Antibody Fv designs against a beta-lactamase family protein

The antibody covered a patch of helix, strands and loops on a beta-lactamase family protein from Thermosyntropha lipolytica, a surface that mixed charged side chains with aliphatic and aromatic ones. All structures and effects on binding described here were computed rather than measured.

Target, possibly one domain of the protein: MISPSENMQGIMMIGFFIRPVLPRLYTLAVLLEQAGSGRIGLDEDYVLRAEDKYVQGTRVEGSGILKGMKPGKIYSYRELAYLMITASDNVAANIILDRIGFPIVNKNMLKYYFL

Starting Fv: VH: EVQLQESGPSLVKPSQTLSLTCSVTGDSSRNFHISWIRKFPGNKLEYMGYINSSGDTDYHPSLKSRISITRDTSKNQYYLQLNSVTTEDTATYYCASDILSVWGAGTTVTVSS VL: DIVLTQSPATLSVTPGDSVSLSCRASQSVNILVHWYQQKSHESPRLLIKYTSMLMSGIPSRFSGSGSGTDFTLSINSVETEDFGMYFCQQDRSFPDTFGGGTKLEIK

A model of the two together, with the target as the first chain:
């Protein structure tokens, strides 16, 4: 029997290859599911860190706002989700993925997730 | 619920130092990102600077030589100090938290001889 | 510093009218424009973040739009409690700056 987390990661990788926008929509869906179950608060605060802008020393590039913001600025997960979707913010996506249990852990994943 | 309240003198003489306190109540579990904003007569708003949850500060360039924002984490209090004030510093002073978008009620400071 | 220019300076309307308030930035601020209401003798109240994200507890008659340099706050069917000052703010580039405000007043 495939564990729920292994099946979830497989679904995310297929979404990467077929439709580049689907990983963010999937990430949002998982965040909202965990918020509805009480595992995450959408109004829970996150303090932006300098390391949020990198994966294995590779800068998270692309569209978005947070890559240019100073570390220490505070965002709720609701705000991070908003920026991930509306500004295609890859730093916000990276933060959310880590919180929901699917961290981007190497630069190969970064290349495929943030196309 | 988080609440912010400014306190300090309502009248300060030119060349003196303006000192204000922002008291945060309703949550003592963490340090806040606190911004100071002032509203001049005529309804012009100016962002003065902030202290973030890590204690780092940044200040409006026009104020940098005479402003200081500090805190006492044991008291959950945040402080604004503005040196060498002039009548142009007459304003209503607010503290605000970015986390909950909460503003204090404001305190009006008049700088006059 | 990024200059935000709000227009009109004053907007006189009758309750029930729909209105649009303009905020123009001197350079691109992407979607990093936030809108505040301030009534007489009150502190500012955050209405909208990131151009169009309506804050919790704010009536749905408020909405925001725009990107880059041109931004609009819209109020559908103004109510008597809506009269007061409206400010836009940017935080794309420090120092954060505010517009000069639009006064919404009863005709």
């Amino acid at each position: 029997m495939i564990s729920p987390s292994e099946n979830m990661q497989g679904i995310m990788m297929i979404g990467f290859f077929i439709r580049p926008v689907l990983p963010r929509l999937y990430t949002l869906a998982v965040l909202l599911e965990q918020a509805g179950s009480g595992r995450i608060g959408l109004d829970e605060d996150y303090v932006l860190r300098a390391e949020d802008k990198y994966v294995q020393g590779t800068r998270v590039e692309g569209s978005g706002i947070l890559k240019g913001m100073k570390p220490g600025k505070i965002y709720s997960y609701r705000e991070l989700a908003y920026l991930m979707i509306t500004a295609s913010d890859n730093v916000a996506a990276n933060i959310i993925l880590d919180r929901i249990g699917f961290p981007i852990v190497n630069k190969n994943m970064l290349k495929y997730y943030f196309l | 619920e988080v609440q912010l309240q400014e306190s300090g003198p309502s009248l300060v003489k030119p060349s003196q130092t303006l000192s204000l306190t922002c008291s945060v109540t309703g949550d003592s579990s963490r340090n806040f990102h606190i911004s100071w904003i002032r509203k001049f007569p005529g309804n012009k708003l100016e962002y003065m600077g902030y202290i973030n949850s890590s204690g780092d500060t940044d200040y409006h360039p026009s104020l940098k030589s005479r402003i200081s924002i500090t805190r006492d984490t044991s008291k959950n209090q945040y402080y604004l100090q503005l040196n060498s004030v002039t009548t142009e510093d007459t304003a209503t002073y607010y503290c605000a938290s970015d986390i909950l978008s909460v503003w204090g009620a404001g305190t009006t400071v008049t700088v006059s001889s | 510093d990024i200059v935000l220019t709000q227009s009109p300076a004053t907007l006189s309307v009758t309750p029930g009218d729909s209105v649009s308030l303009s905020c123009r930035a001197s350079q691109s601020v992407n979607i990093l424009v936030h809108w505040y209401q301030q009534k007489s003798h009150e502190s500012p109240r955050l209405l909208i973040k990131y151009t169009s994200m309506l804050m919790s507890g704010i009536p749905s008659r408020f909405s925001g739009s725009g990107s880059g340099t041109d931004f609009t706050l819209s109020i559908n069917s103004v109510e008597t409690e809506d009269f007061g000052m409206y400010f836009c703010q940017q935080d794309r580039s420090f120092p954060d700056t505010f517009g000069g405000g639009t006064k919404l007043e009863i005709k």

Residues are numbered sequentially along each chain, without an antibody numbering scheme, and binder residues are marked VH or VL. In the starting model, VL CDR-L2 lay against the target helix carrying E79, Y82 and L83, CDR-L1 met target loop residue I65, and VH covered target strand residue I74. Salt bridges joined VH R30 to target D45, VH D58 to target K70, and VL D91 to target K73. Each design was made from, and compared with, the best so far, called the working design.

Design 1. VH L100->P ranked lower than the starting Fv. The CDR-H3 leucine had made no consistent contact with the target, yet the variant could not be placed with confidence. Lost contacts do not explain this, although proline restricts the backbone and may have distorted the loop next to VH I99, which did touch the target.

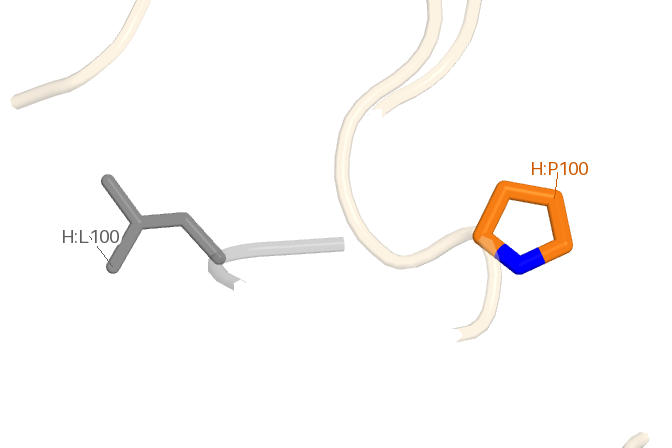
VH L100->P laid onto the earlier pose, with the old side chain gray and the new one orange; target residues, blue in the close-ups, are too distant to be drawn here. Dashes in these pictures mark polar contacts in a single prediction; the discussion ignores those that don't recur across predictions.

Design 2. VL Y50->V was predicted to bind more weakly. The CDR-L2 tyrosine had rested against target E79, Y82 and L83, with a hydrogen bond to E79 and a backbone hydrogen bond to Y82. No reliable binding mode emerged with valine, which was probably too short to cover this stretch of helix.

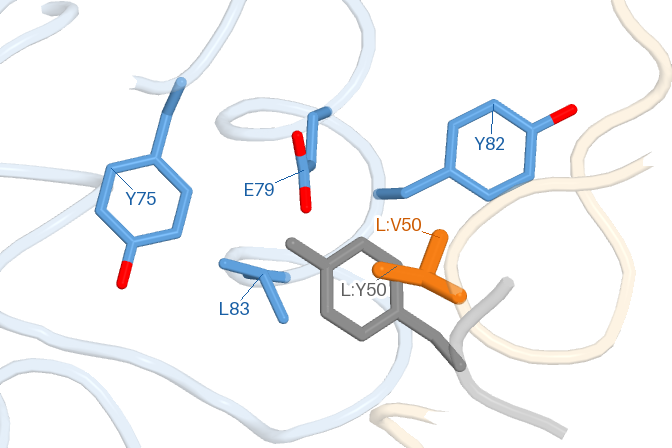
VL Y50->V beside target Y75, E79, Y82 and L83.

Design 3. The calculation disfavored VL Y50->W with VL M53->Y. Both substitutions enlarged CDR-L2 side chains that had lain against target Y82, and the modelled complex became uncertain. Two bigger groups may have crowded the helix, but their effects could not be separated.

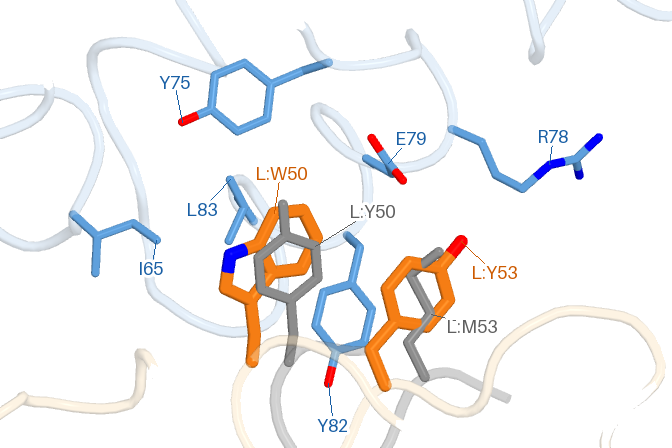
VL Y50->W and M53->Y with target I65, Y75, R78, E79, Y82 and L83.

Design 4. VL I31->L together with VL K49->H ranked lower. VL I31, in CDR-L1, had only grazed target Y82, L83, T86 and A87, while the framework residue VL K49 had leaned on target E79. The variant's placement was doubtful. Histidine is shorter than lysine and mostly uncharged, so it may have suited the glutamate less well, though the leucine could also have contributed.

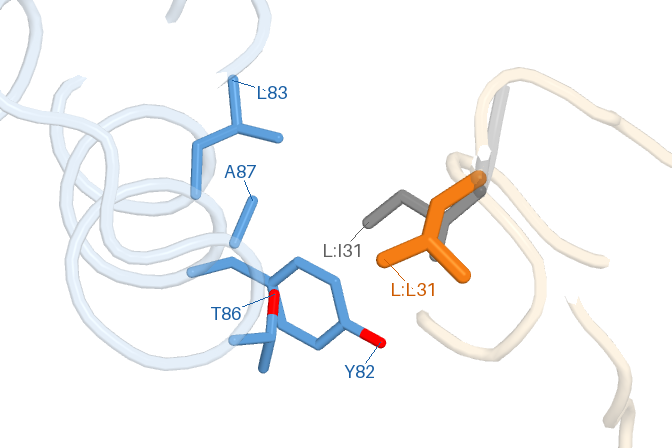
VL I31->L laid onto the earlier pose, near target Y82, L83, T86 and A87.

Design 5. Combining VH R30->L and VL Y50->Q gave weaker predicted binding. Leucine in CDR-H1 could not form the arginine's salt bridge to target D45, and glutamine offered the target helix hydrogen-bonding groups but no ring. The model settled on no dependable arrangement, and either loss could have been responsible.

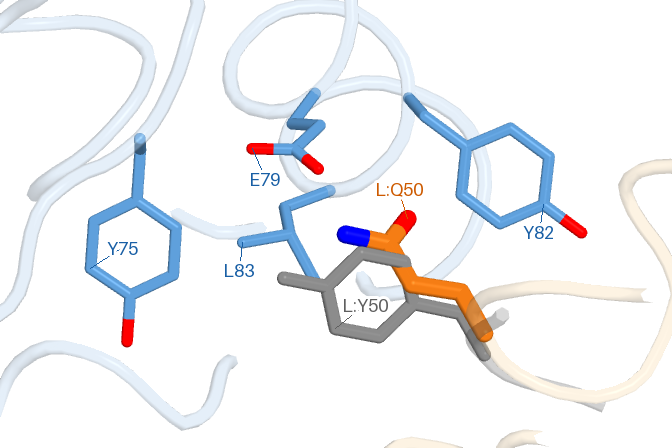
VL Y50->Q facing target Y75, E79, Y82 and L83.

Design 6. VL I31->Q, K49->R and M53->R were jointly disfavored. The original residues had all bordered the target helix, with VL K49 on target E79 and VL M53 on target Y82. Arginine can pair with glutamate, but target R78 was also nearby, and two nonpolar side chains had become polar or charged. With no trustworthy model of the complex, these remained only possible causes.

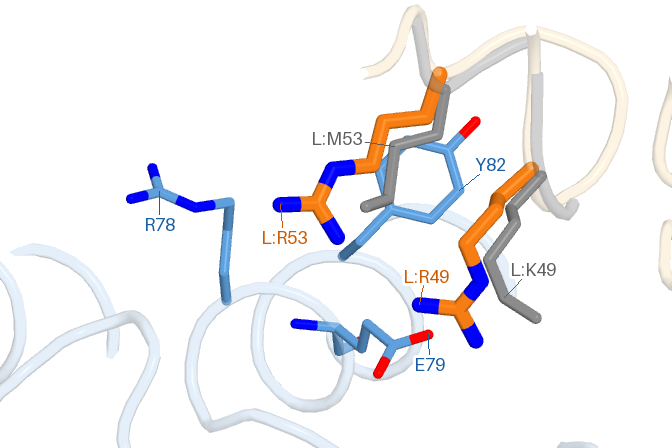
VL M53->R and K49->R laid onto the earlier pose, with target R78, E79 and Y82.

Design 7. VH Y50->F plus VL Y50->R ranked lower, so the starting Fv remained the working design. The VH tyrosine, in CDR-H2, had only brushed target K70, whereas the VL tyrosine had made extensive contact with the helix. The variant's position on the target was unresolved. A possible charge pair with target E79 may have been a poor trade for the VL ring, although the VH substitution was not tested separately.

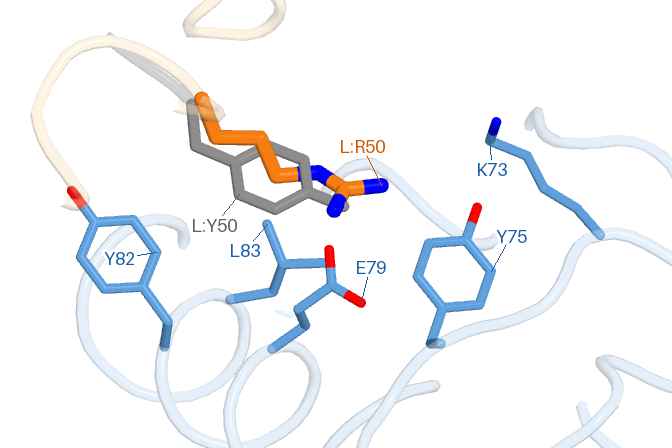
VL Y50->R laid onto the earlier pose, among target K73, Y75, E79, Y82 and L83.

Design 8. VH N31->P with VL S52->A was predicted to bind more tightly and became the working design. Neither residue at VH 31, in CDR-H1, touched the target consistently. In CDR-L2, alanine gave up the serine's hydrogen bond to target Y82 and kept only a faint contact, while VL M53 gained contact with target R78. That hydrogen bond was apparently dispensable. Proline may have steadied its loop, but neither substitution could be credited alone.

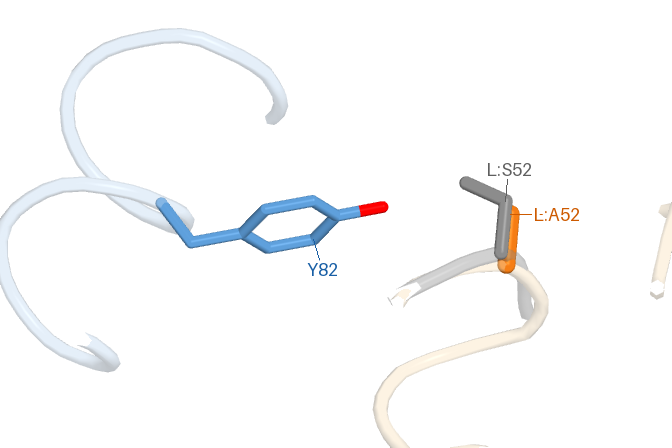
VL S52->A next to target Y82.

Design 9. VL R92->F ranked about level with the working design and was not kept. The CDR-L3 arginine had skimmed target G68 and M69, and phenylalanine skimmed only M69. Elsewhere, VL Y50 lost its hydrogen bond to target E79. Position 92 seemed too peripheral for a ring to gain much.

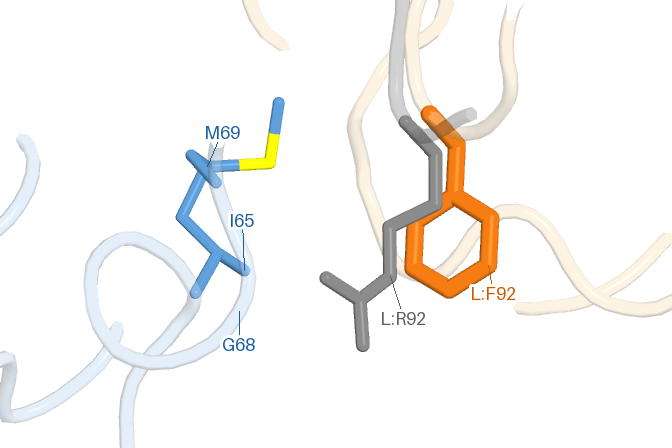
VL R92->F near target I65, G68 and M69.

Design 10. VL A52->V and VL R92->M together ranked far lower. Both original residues had been in only marginal contact, VL A52 with target Y82 and VL R92 with target G68 and M69, yet the variant yielded no credible complex. Since position 92 had tolerated phenylalanine, the branched valine in the tight CDR-L2 turn was a plausible cause, though an unproven one.

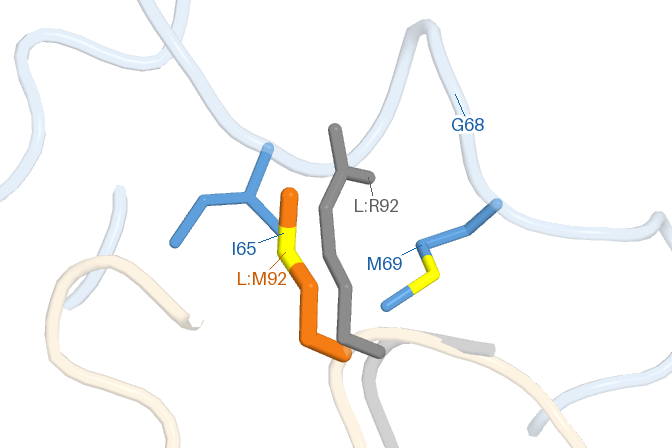
VL R92->M near target I65, G68 and M69.

Design 11. The calculation favored VH N52->D, VH I99->Q and VL N30->Q, and all were carried forward. In CDR-H3, isoleucine had lain against target I74 and E79; glutamine instead hydrogen-bonded to the I74 backbone and contacted target Y75. In CDR-H2, VH D52 still touched target G72 but lost the asparagine's hydrogen bond to its backbone. VL Q30 kept the CDR-L1 contact with target I65, and VH D98 replaced VH H33 against target I74. An amide suits exposed strand backbone, so VH Q99 may have supplied the gain, but it was not isolated.

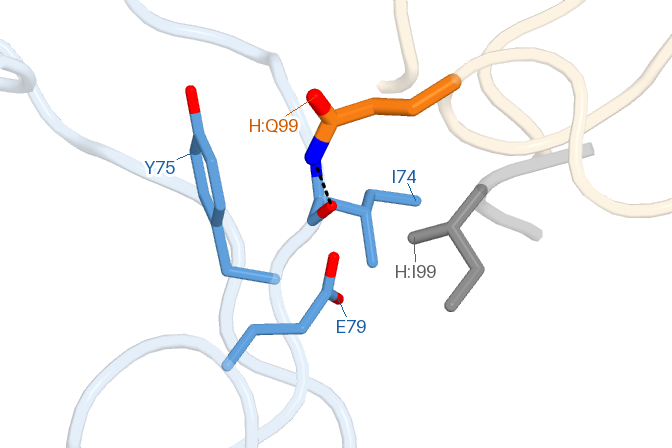
VH I99->Q with target I74, Y75 and E79.

Design 12. VH D98->R with VL A52->Y was predicted to bind far more weakly. The CDR-H3 aspartate had touched target I74 and sat close to the like charge of target D45. Arginine formed a salt bridge with D45, while the VL tyrosine still made little contact with target Y82. VH H33 and Q99 also gained contact with target I74, and VL K49 with target E79. These contacts did not account for the drop; either bulky side chain may have imposed strain.

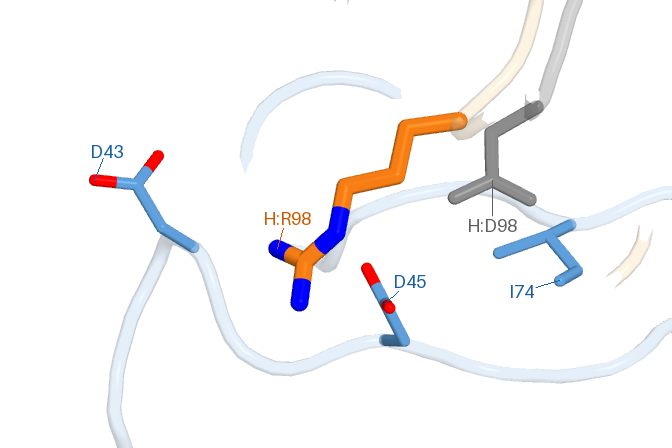
VH D98->R with target D43, D45 and I74.

Design 13. VH D98->N alone ranked far higher and became the working design. Asparagine only lightly touched target D45 and I74, but it removed the negative charge beside D45 while keeping nearly the same shape. VL K49 also gained a salt bridge to target E79. Relief of charge repulsion was the likeliest reason for the gain.

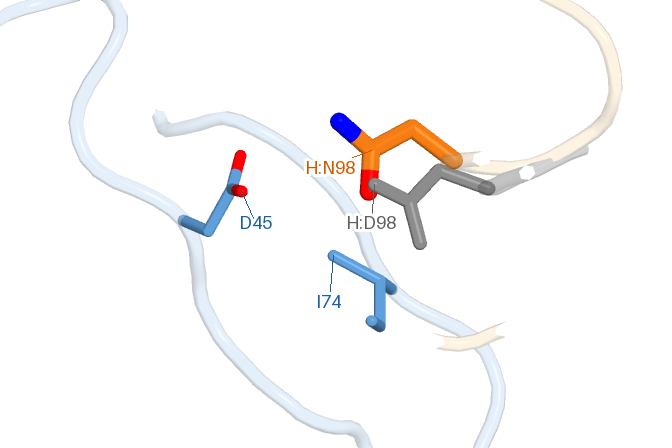
VH D98->N beside target D45 and I74.

Design 14. VL Y50->F with VL A52->G gave tighter predicted binding, and both were retained. By this stage the tyrosine lay against target E79, Y82 and L83 without its earlier hydrogen bonds. Phenylalanine preserved those contacts and added target Y75, and VL K49 gained close contact with E79. Glycine, like alanine, scarcely reached target Y82. Shedding an unpaired hydroxyl may have helped the ring settle, or glycine may have eased the turn.

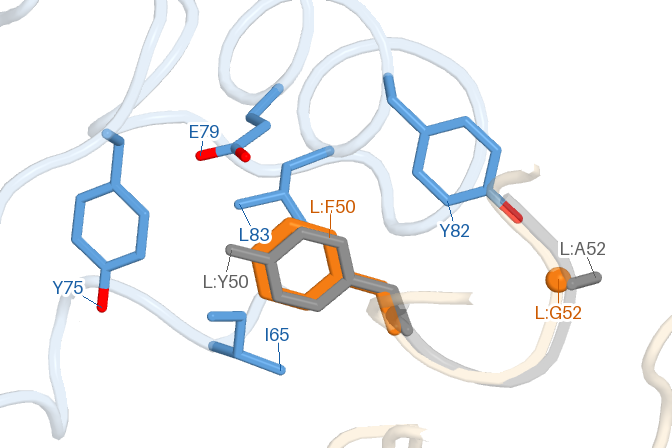
VL Y50->F and A52->G with target I65, Y75, E79, Y82 and L83.

Design 15. VH N98->D, VH Q99->R and VL Q30->D were disfavored as a set. VH D98 touched target I74 as the asparagine had, but restored the like charge near target D45. VH R99 formed salt bridges with target D45 and E79 and contacted I74 and Y75, giving up the glutamine's hydrogen bond to the I74 backbone and its contact with target K73. VL D30 stayed on target I65, while VH P31 lost contacts it had acquired with target V47 and I74. In line with design 13, renewed repulsion probably contributed, and the new salt bridges did not make up the losses.

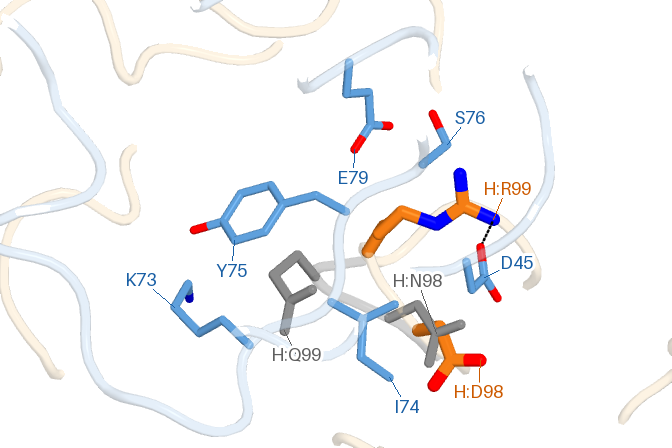
VH Q99->R and N98->D with target D45, K73, I74, Y75, S76 and E79.

Design 16. VH H33->K ranked lower. Lysine kept the CDR-H1 histidine's contact with target I74 but brought a positive charge close to target K73. VH F32 replaced VH P31 against target V47 and I74, and the salt bridge from VH R30 to target D45 disappeared. Repulsion may have shifted the loop.

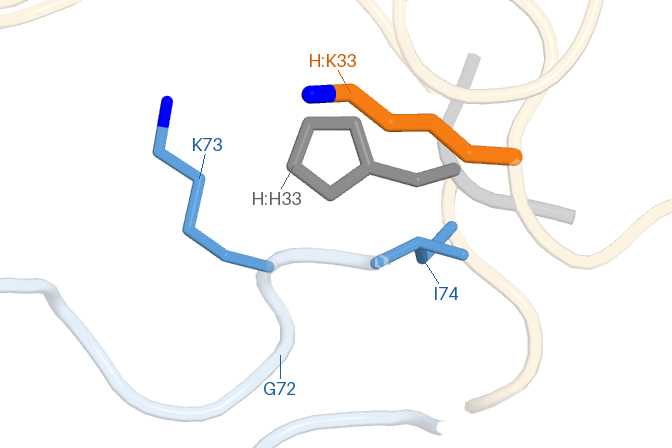
VH H33->K with target G72, K73 and I74.

The best overall was design 14, which ranked far higher than the start and had a confidently predicted interface. It carried VH N31->P, N52->D, D98->N and I99->Q, and VL N30->Q, Y50->F and S52->G.

Final Fv: VH: EVQLQESGPSLVKPSQTLSLTCSVTGDSSRPFHISWIRKFPGNKLEYMGYIDSSGDTDYHPSLKSRISITRDTSKNQYYLQLNSVTTEDTATYYCASNQLSVWGAGTTVTVSS VL: DIVLTQSPATLSVTPGDSVSLSCRASQSVQILVHWYQQKSHESPRLLIKFTGMLMSGIPSRFSGSGSGTDFTLSINSVETEDFGMYFCQQDRSFPDTFGGGTKLEIK

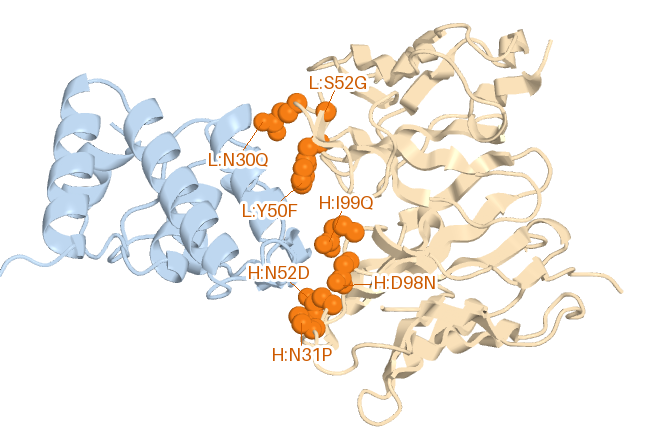
The final complex, with the target pale blue, the binder pale orange and the side chains that differ from the start as orange spheres.

On the target helix, the predictions favored a six-membered aromatic ring at VL 50 against E79, Y82 and L83, with VL K49 paired to E79, VL M53 along R78 and Y82, and a very small residue at VL 52. Along the target strands, they favored neutral amides in CDR-H3: asparagine at VH 98 near D45, and glutamine at VH 99 on the I74 backbone. VH P31 and H33 covered target I74, and VL Q30, I31 and L32 covered target I65. The best model also kept the salt bridges from VH R30, VH D58 and VL D91 to target D45, K70 and K73, respectively.

The calculations argued against an acid at VH 98, lysine at VH 33, proline at VH 100 and valine at VL 50. Designs with added bulk in CDR-L2 also ranked lower, as did those with arginine in CDR-H3 despite their new salt bridges, although these substitutions always came with others.